User: The target is a Bhargavaea protein containing a regulator of ribonuclease activity B domain, and the binder is a nanobody, numbered sequentially along its chain.

Target sequence, possibly a single domain: MFPNDDDGLVLQMLKDEGIDFSIPQPLDFAISCPDKRSAKKILKALKREGFTAEIEEDEGEWSCYAFVVTHLDYDTIVEIQERLHQLATPFDGQSDGWGVMVVPED

Starting nanobody: QVQLVQSGGGLVQAGGSLRLSCAASVRRFLIHTMGWYRQAPGKQRELVADISYNGNTNYADSGKGRFTISRDNAKNTVYLQMNRLKPEDTAVYYCHATFFSPRLASAWGQGTQVTVSS

Here is the predicted structure of the unmutated complex.
């Protein structure tokens, strides 16, 4: 049973759809950025902290994504989001959710 | 932001078949529900069929027995096979997806015209 907030609801939906919680999953955490300059600074901060990360532009909106392979555990996911938010706010970024990635089969 | 890109559609004679496809073109997140809606002139947009990540399907009565929905989770792609088409199936067909992420609103495809002639 997960907490009744946004993260808990996503975890419940994933569980209901049969996603395997017993193994680490490839997670992608989003950070919204006001512009390219902010996104680049956030990217550098994330990489310095050891995150695998990239920036992306879509129709003038900039984002930074941190890739983390970890278990679908509520406390872990909240802690990662809090840490990403801390790293992003000095450069006007905000933690903006997360999702499970599809692993390419080739 | 997730974009849904549709393909397929067009003009077909009554009794014919068409296959519609819809793929998420950016970022390969898992998608919760994918499906199809349609809208004929002067009518409200209505569900045609949807399918959940684990394969549970739901069909509207209008296409039940003639339409088959399927999805390929590795490609984040949904397909609608439409057989024995009737003139009343003429409409713009819209792909729709909902996400596991609480921060993403549902997404709509651009729409594709299906025209079934007598």
């Amino acid at each position: 049973m997960f907490p009744n907030d946004d993260d808990g609801l996503v975890l419940q939906m994933l569980k209901d759809e049969g996603i395997d919680f017993s193994i680490p999953q490839p997670l992608d955490f989003a950070i919204s950025c006001p512009d390219k300059r902010s996104a680049k600074k956030i990217l550098k901060a994330l990489k310095r902290e050891g995150f695998t990360a990239e920036i992306e532009e879509d129709e003038g909106e900039w984002s930074c994504y941190a890739f983390v392979v970890t278990h679908l555990d509520y406390d872990t996911i909240v802690e990662i989001q809090e840490r990403l938010h801390q790293l992003a706010t000095p450069f006007d970024g905000q933690s903006d959710g997360w999702g499970v990635m599809v692993v390419p089969e080739d | 932001q997730v974009q849904l890109v549709q393909s397929g559609g067009g003009l077909v004679q009554a009794g014919g078949s068409l296959r519609l496809s819809c793929a998420a073109s950016v970022r390969r997140f898992l998608i919760h529900t994918m499906g199809w809606y349609r809208q004929a002139p002067g009518k409200q947009r209505e569900l045609v069929a949807d399918i959940s990540y684990n394969g549970n399907t739901n069909y509207a009565d209008s296409g039940k027995g003639r339409f088959t929905i399927s999805r390929d989770n590795a490609k984040n792609t949904v397909y609608l096979q439409m057989n024995r088409l009737k003139p009343e199936d003429t409409a713009v067909y819209y792909c729709h997806a909902t996400f596991f992420s609480p921060r993403l609103a549902s997404a709509w495809g651009q729409g594709t015209q299906v025209t079934v002639s007598s």

What does the site look like?

Expert: It combines a helical stretch bearing the target's V10, M13, L14 and E17 with a strand running from D96 to V100. The target's I19 and V102 add hydrophobic surface, while D28 and E56 add negative charge. The nanobody starts with CDR1 along the strand, CDR2 at E17, and CDR3 across helix and strand. All structures and outcomes here are computational predictions, with effects on binding taken from a computed interface score rather than measured by experiment.

User: What does L30V do in CDR1?

Expert: It scores below the starting design, which stays the baseline. Leucine touches the target's I19, V100 and V102 and makes a backbone hydrogen bond with V100. Valine keeps all but the I19 contact, and the binder's Y53 also stops resting against E17 and I19. Leucine's shape probably suits this hydrophobic patch better.

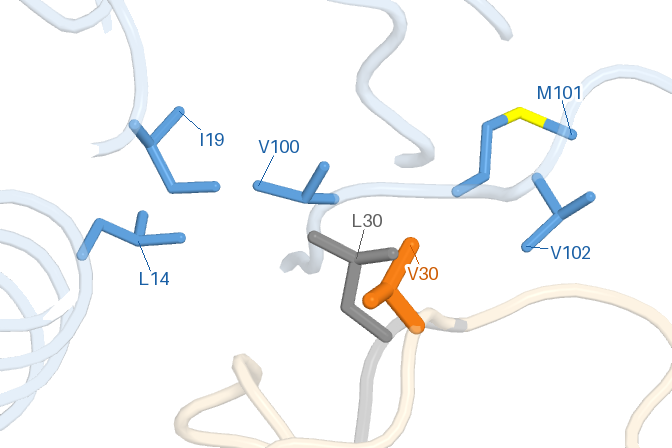
L30V near the target's I19, V100 and V102, with the old side chain gray, the new one orange and target residues blue. Throughout, dashed lines are the polar contacts of just the one model drawn; some don't hold up in repeat predictions, and the text doesn't count them.

User: How about R28V/S52D/F100L, one mutation in each CDR?

Expert: Predicted affinity falls steeply, and the model cannot place the binder reliably. Originally, the binder's R28 pairs backbones with the target's V102, S52 grazes E17, and F100 lies against M13, L14 and E17. An aspartate beside a glutamate or the loss of the ring could hurt, but this step cannot separate the causes.

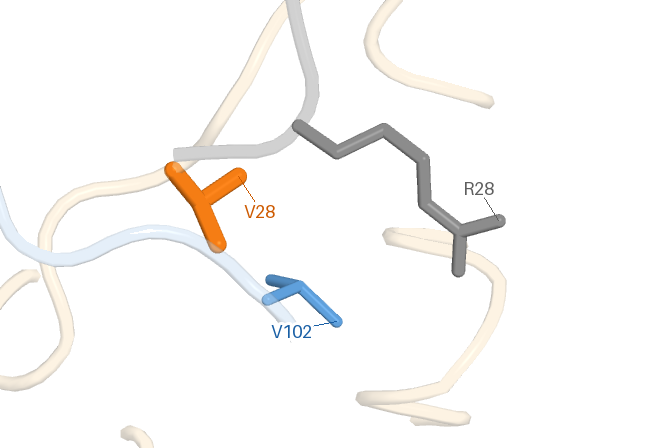
R28V beside the target's V102, with the variant laid onto the earlier pose.

User: And R27G/L30Y/R103Y, across CDR1 and CDR3?

Expert: This set is predicted to be severely damaging, with no trustworthy bound structure. The binder's R27 has no stable contact to lose, but L30 occupies the hydrophobic patch and R103 forms a salt bridge with the target's D96. No single mutation can be blamed.

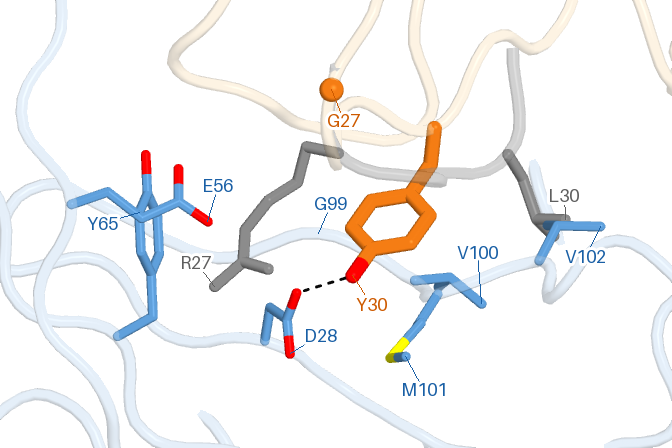
L30Y and R27G near the target's D28, E56, V100 and V102.

User: What happens with F29W/S101T/S106E in those same loops?

Expert: The variant is superior by the score and becomes the baseline. The binder's F29 rests on the target's D28 and G99, and the larger tryptophan also reaches A30 and W98. Binder position 101 only brushes the target as either residue, and 106 makes no lasting contact. The broader ring is a plausible cause, though the mutations arrive together.

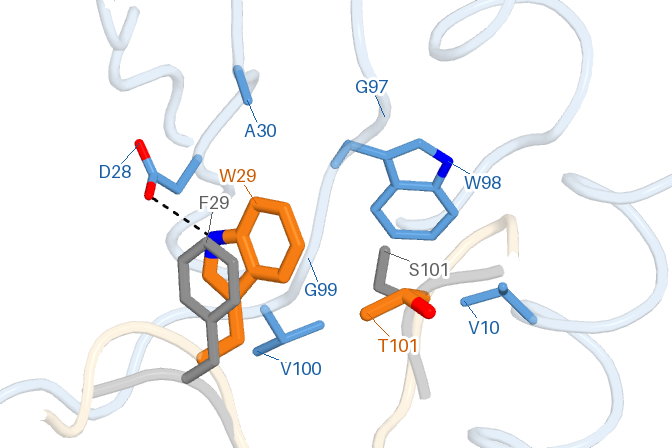
F29W and S101T near the target's V10, D28, A30, W98 and G99.

User: What does S52L change in CDR2?

Expert: Predicted affinity holds level, so serine stays. In this baseline it hydrogen bonds to the target's E17, and leucine substitutes a nonpolar contact with the same residue. That bond appears replaceable.

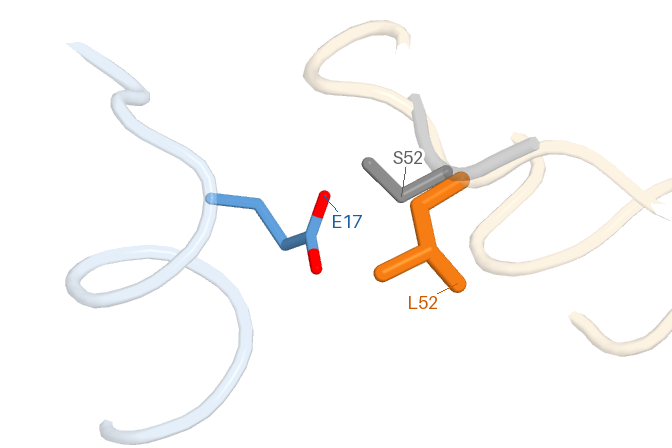
S52L beside the target's E17.

User: And its neighbor, with Y53K?

Expert: Lysine is inferior by the score and is dropped. It keeps the backbone hydrogen bond to the target's E17 and the contact with I19, but no longer lies against E17 as tyrosine does. New hydrogen bonds from CDR3 do not compensate. A positive charge might seem apt near glutamate, yet no salt bridge appears, and the flat ring probably covers this surface better.

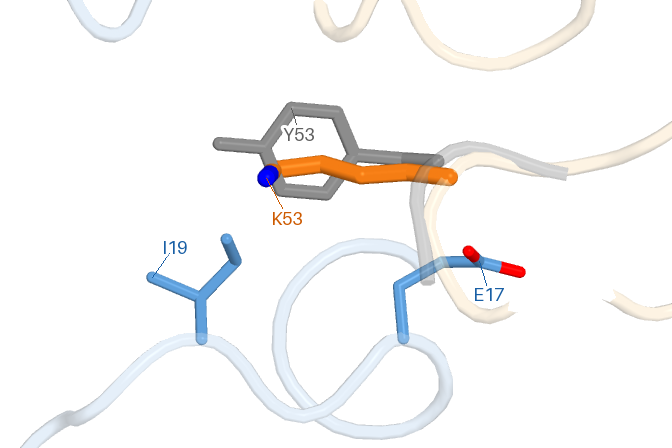
Y53K near the target's E17 and I19.

User: What if W29F restores the original CDR1 residue?

Expert: Predicted affinity falls, so tryptophan remains. Phenylalanine still touches the target's D28 and G99, but trades A30 and W98 for Y65 and M101. Since the binder's T101 and E106 are unchanged, this isolates a benefit from W29. Its broad ring likely fits well over G99, which has no side chain to get in the way.

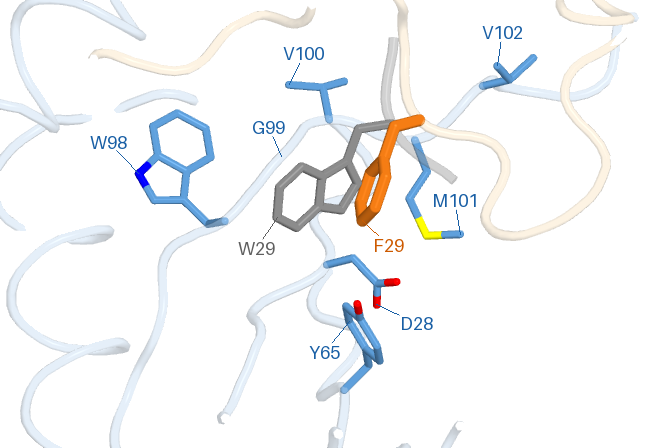
W29F near the target's D28, Y65, W98, G99 and M101.

User: How does R28N fare next door?

Expert: It is predicted to be tolerated, with no gain to carry forward. In this baseline the binder's R28 forms salt bridges with the target's D28, E54 and E56 and leans on Y65. Asparagine gives these up but keeps the backbone bond with V102, while the binder's R27 picks up E56. The bridges may add little, as is common for charges exposed to water.

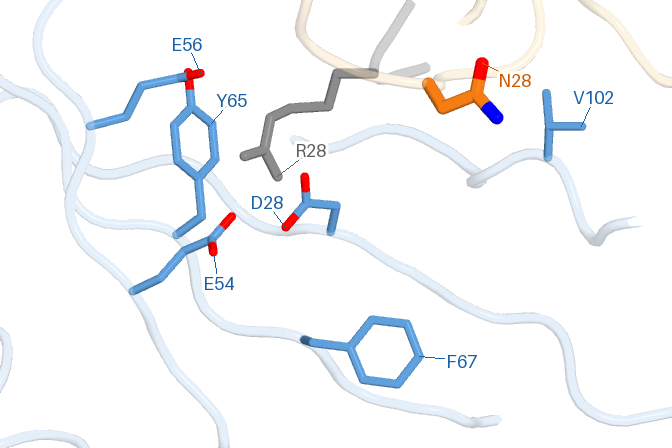
R28N near the target's D28, E54, E56, Y65 and V102.

User: What about L30M?

Expert: Methionine scores below the baseline, and leucine is kept. Here leucine touches the target's V100 and V102, whereas methionine trades V102 for I19 and retains the backbone bond with V100. Reaching I19 is evidently not enough. With valine also scoring lower, the patch seems to prefer leucine's combination of length and branching.

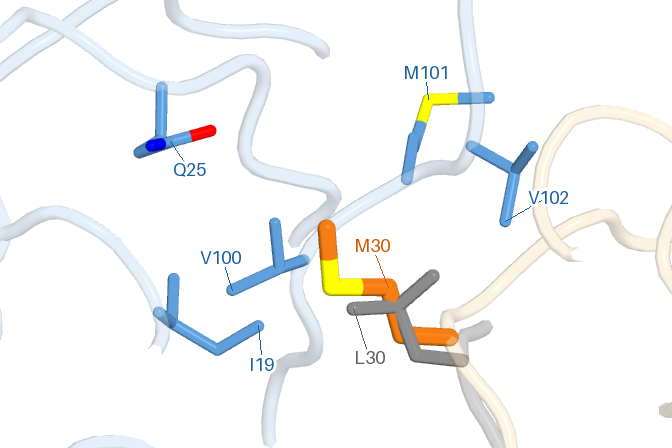
L30M near the target's I19, V100 and V102.

User: And an aromatic in CDR2, with S52F?

Expert: The score is essentially unchanged, and so is the baseline. Like leucine, phenylalanine rests against the target's E17 in place of serine's hydrogen bond. There seems to be room for bulk here, but no reward for it.

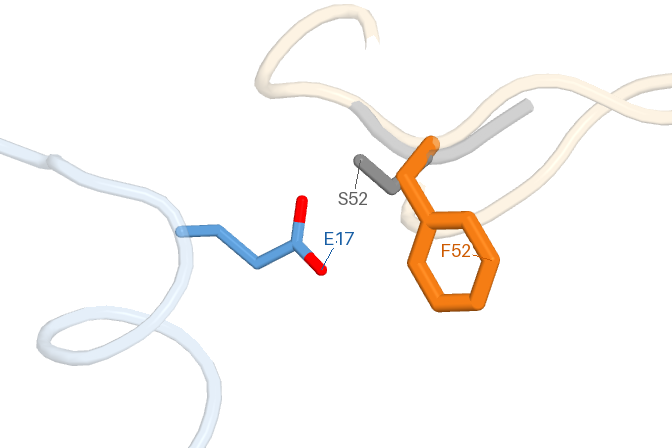
S52F beside the target's E17.

User: What does R28S do?

Expert: It scores on a par with the baseline and is not adopted. Serine loses arginine's salt bridges, this time with no new one from the binder's R27, and some contacts with the target's D28 and E17 lapse elsewhere. The backbone bond with the target's V102 survives, suggesting that the main chain matters more than the charge here.

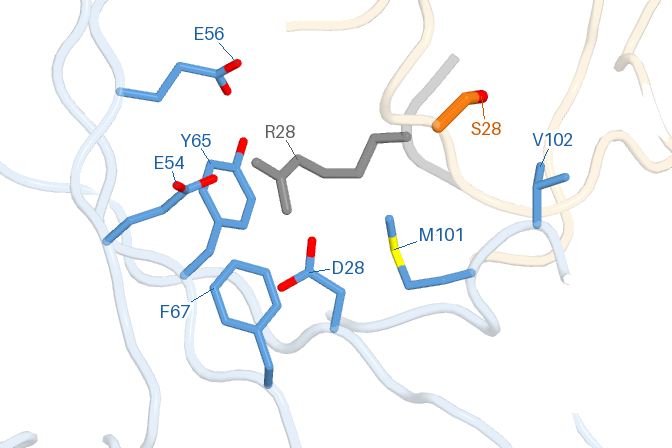
R28S near the target's D28, E54, E56 and V102.

User: How does N54Y turn out in CDR2?

Expert: It is predicted to be damaging, so asparagine stays. Tyrosine preserves the interactions with the target's E17 and extends to G18 and I19. However, the binder's Y53 loses I19 and its H32 stops resting against E17. The larger ring may displace its neighbors from useful positions.

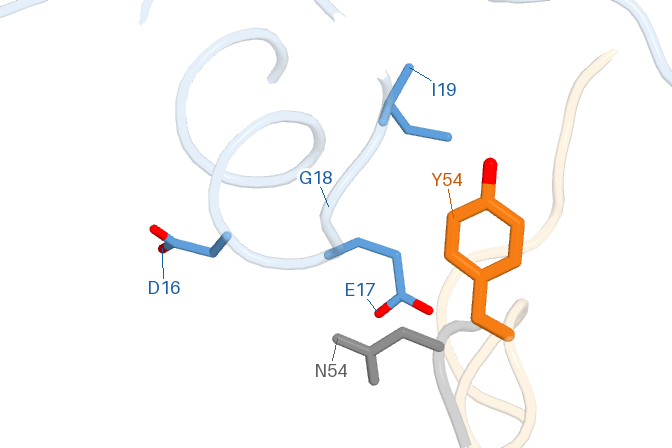
N54Y near the target's D16, E17, G18 and I19.

User: And changing that loop together, with S52Y/Y53R/N54H?

Expert: The combination is inferior by the score and is set aside. The binder's H54 engages the target's E17 much as asparagine does, but Y52 and R53 only skim it, losing their predecessors' hydrogen bonds and the contact with I19. This agrees with the cost of replacing Y53 earlier, without isolating it.

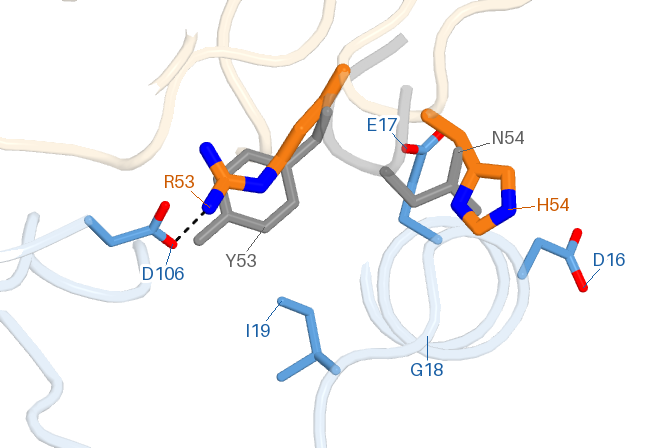
N54H and Y53R near the target's D16, E17 and I19.

User: What comes of R28P/L30I/Y53D?

Expert: It scores far below the baseline, and its binding mode is too uncertain to read. Proline lacks the amide hydrogen and could disturb backbone pairing with the target's V102. Isoleucine alters the shape presented to the target's V100, and aspartate replaces a ring with a negative charge near E17. Any of these could contribute.

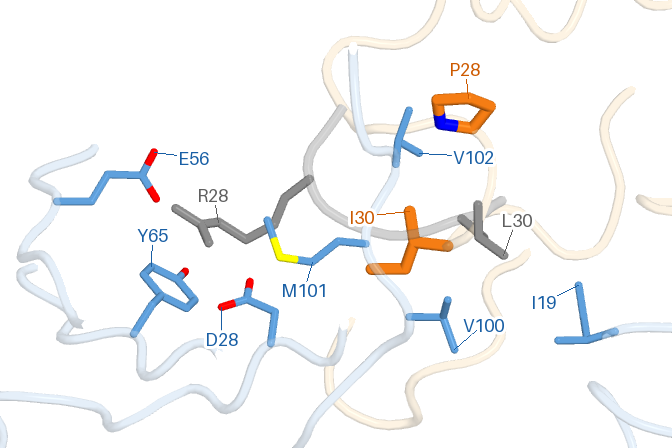
L30I and R28P near the target's I19, V100 and V102, with the variant laid onto the earlier pose.

User: What does P102S do in CDR3?

Expert: Predicted affinity rises, and this becomes the baseline. Proline sits against the target's V10, G97 and W98. Serine touches D6 and W98 and hydrogen bonds to the W98 backbone through both its main chain and its side chain. The binder's F100 also gains a backbone bond with the target's V100, although W29 loses its contacts with A30 and W98. Removing proline frees an amide hydrogen and relaxes the loop, which probably lets CDR3 pair with the strand.

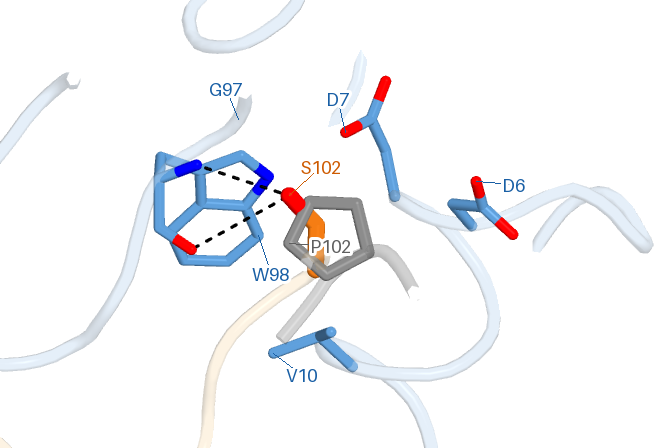
P102S near the target's D6, V10, G97 and W98.

User: And R103H beside it?

Expert: Histidine is predicted to be advantageous and joins the baseline. At this point arginine touches the target's A30 and D96 and hydrogen bonds to the D96 backbone. Histidine simply rests on G97, while the binder's L30 regains I19. The contacts do not clearly explain the gain, though a shorter side chain may be easier to accommodate.

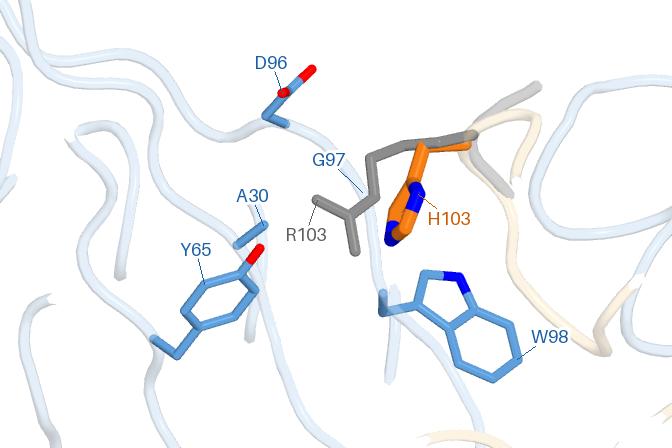
R103H near the target's A30, D96 and G97.

User: What about W29N/S52K/F100I, spanning all three CDRs?

Expert: The variant is greatly inferior by the score and is discarded. The binder's N29 hydrogen bonds to the target's D28, as W29 now does, but no longer covers G99. Its K52 loses serine's bond to E17. Its I100 still meets M13, L14 and E17 but parts from the target's V100, backbone bond included. With losses in every loop, the cause is ambiguous.

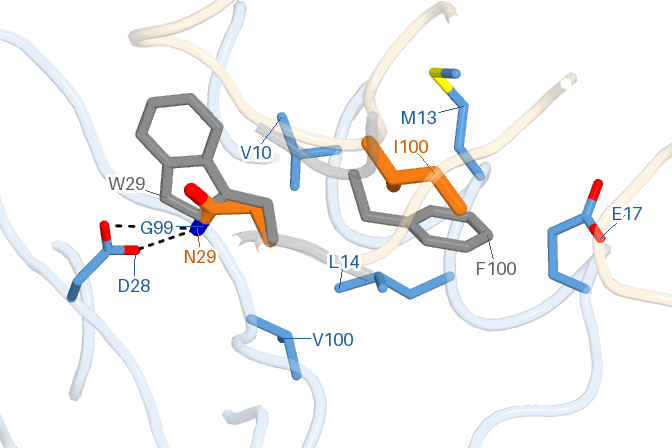
F100I and W29N near the target's M13, L14, E17, D28, G99 and V100.

User: And F100I alone?

Expert: Predicted affinity drops sharply, so phenylalanine stays. Isoleucine keeps the target's M13 and L14 but loses E17 and V100, including the backbone bond. The ring appears to bridge helix and strand in a way that the smaller, beta-branched side chain cannot. This mutation could account for the previous step's loss, leaving the effects of W29N and S52K unknown.

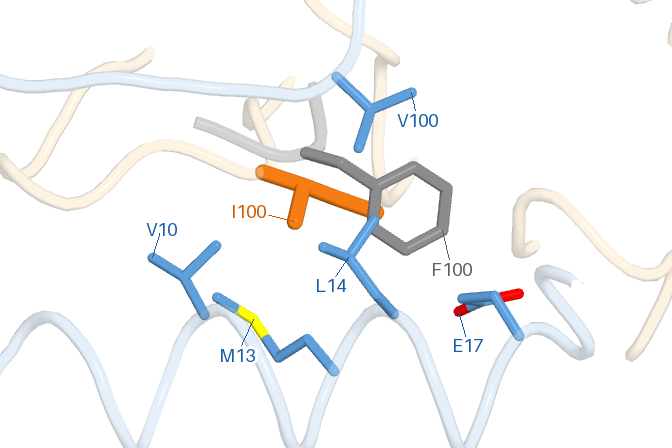
F100I near the target's M13, L14, E17 and V100.

User: How does H103V compare?

Expert: It scores about even with the baseline, and histidine is retained. Valine makes only glancing contact with the target's D96 and G97, where histidine rests on G97. The ring therefore seems dispensable, and the earlier gain may owe more to removing arginine.

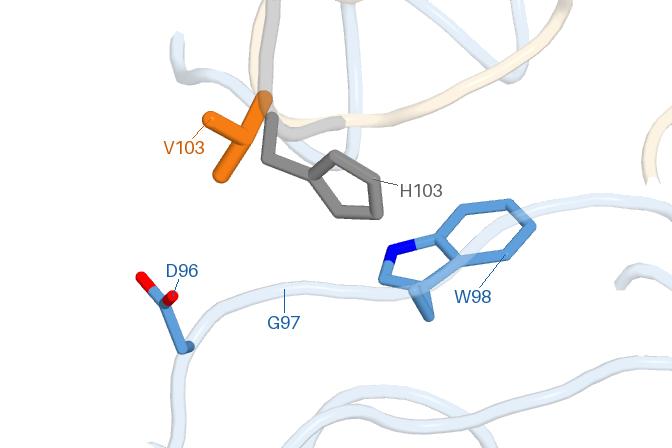
H103V near the target's D96, G97 and W98.

User: Which design is best overall?

Expert: The one carrying F29W/S101T/P102S/R103H/S106E, which scores far above the start and has a confidently modelled interface.

Its sequence is: QVQLVQSGGGLVQAGGSLRLSCAASVRRWLIHTMGWYRQAPGKQRELVADISYNGNTNYADSGKGRFTISRDNAKNTVYLQMNRLKPEDTAVYYCHATFFTSHLAEAWGQGTQVTVSS

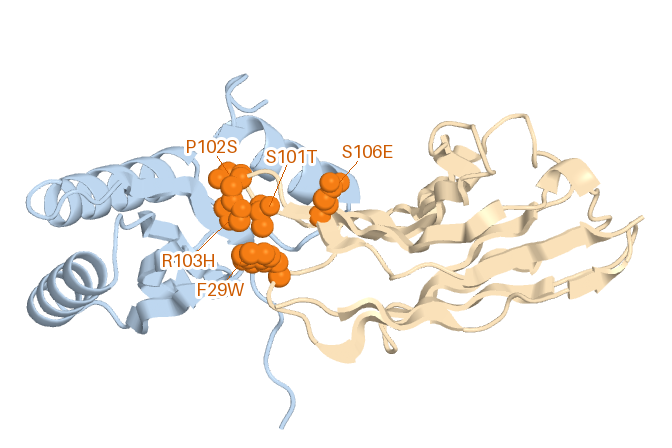
The final complex, with the target pale blue, the binder pale orange and the side chains that differ from the start as orange spheres.

User: So what does this target want from a binder?

Expert: The predictions favor backbone pairing along the target's W98 to V102, supplied by binder positions 28, 30, 100 and 102. Around that pairing, they favor well-fitted hydrophobic side chains: the binder's W29 over the target's D28 and G99, L30 against I19 and V100, and F100 spanning M13, L14 and V100. In CDR2, they prefer tyrosine at 53 and a compact asparagine at 54 around the target's E17. In CDR3, serine scores above proline at 102, and histidine above arginine at 103, where valine does about as well as histidine.

Binder positions 28 and 52 accept varied side chains, and the separate contributions of T101 and E106 are unresolved. The predictions argue most strongly against isoleucine at binder position 100, and also against phenylalanine at 29, valine or methionine at 30, lysine at 53 and tyrosine at 54. Although the site is acidic, they reward shape and backbone hydrogen bonds more than positive charge.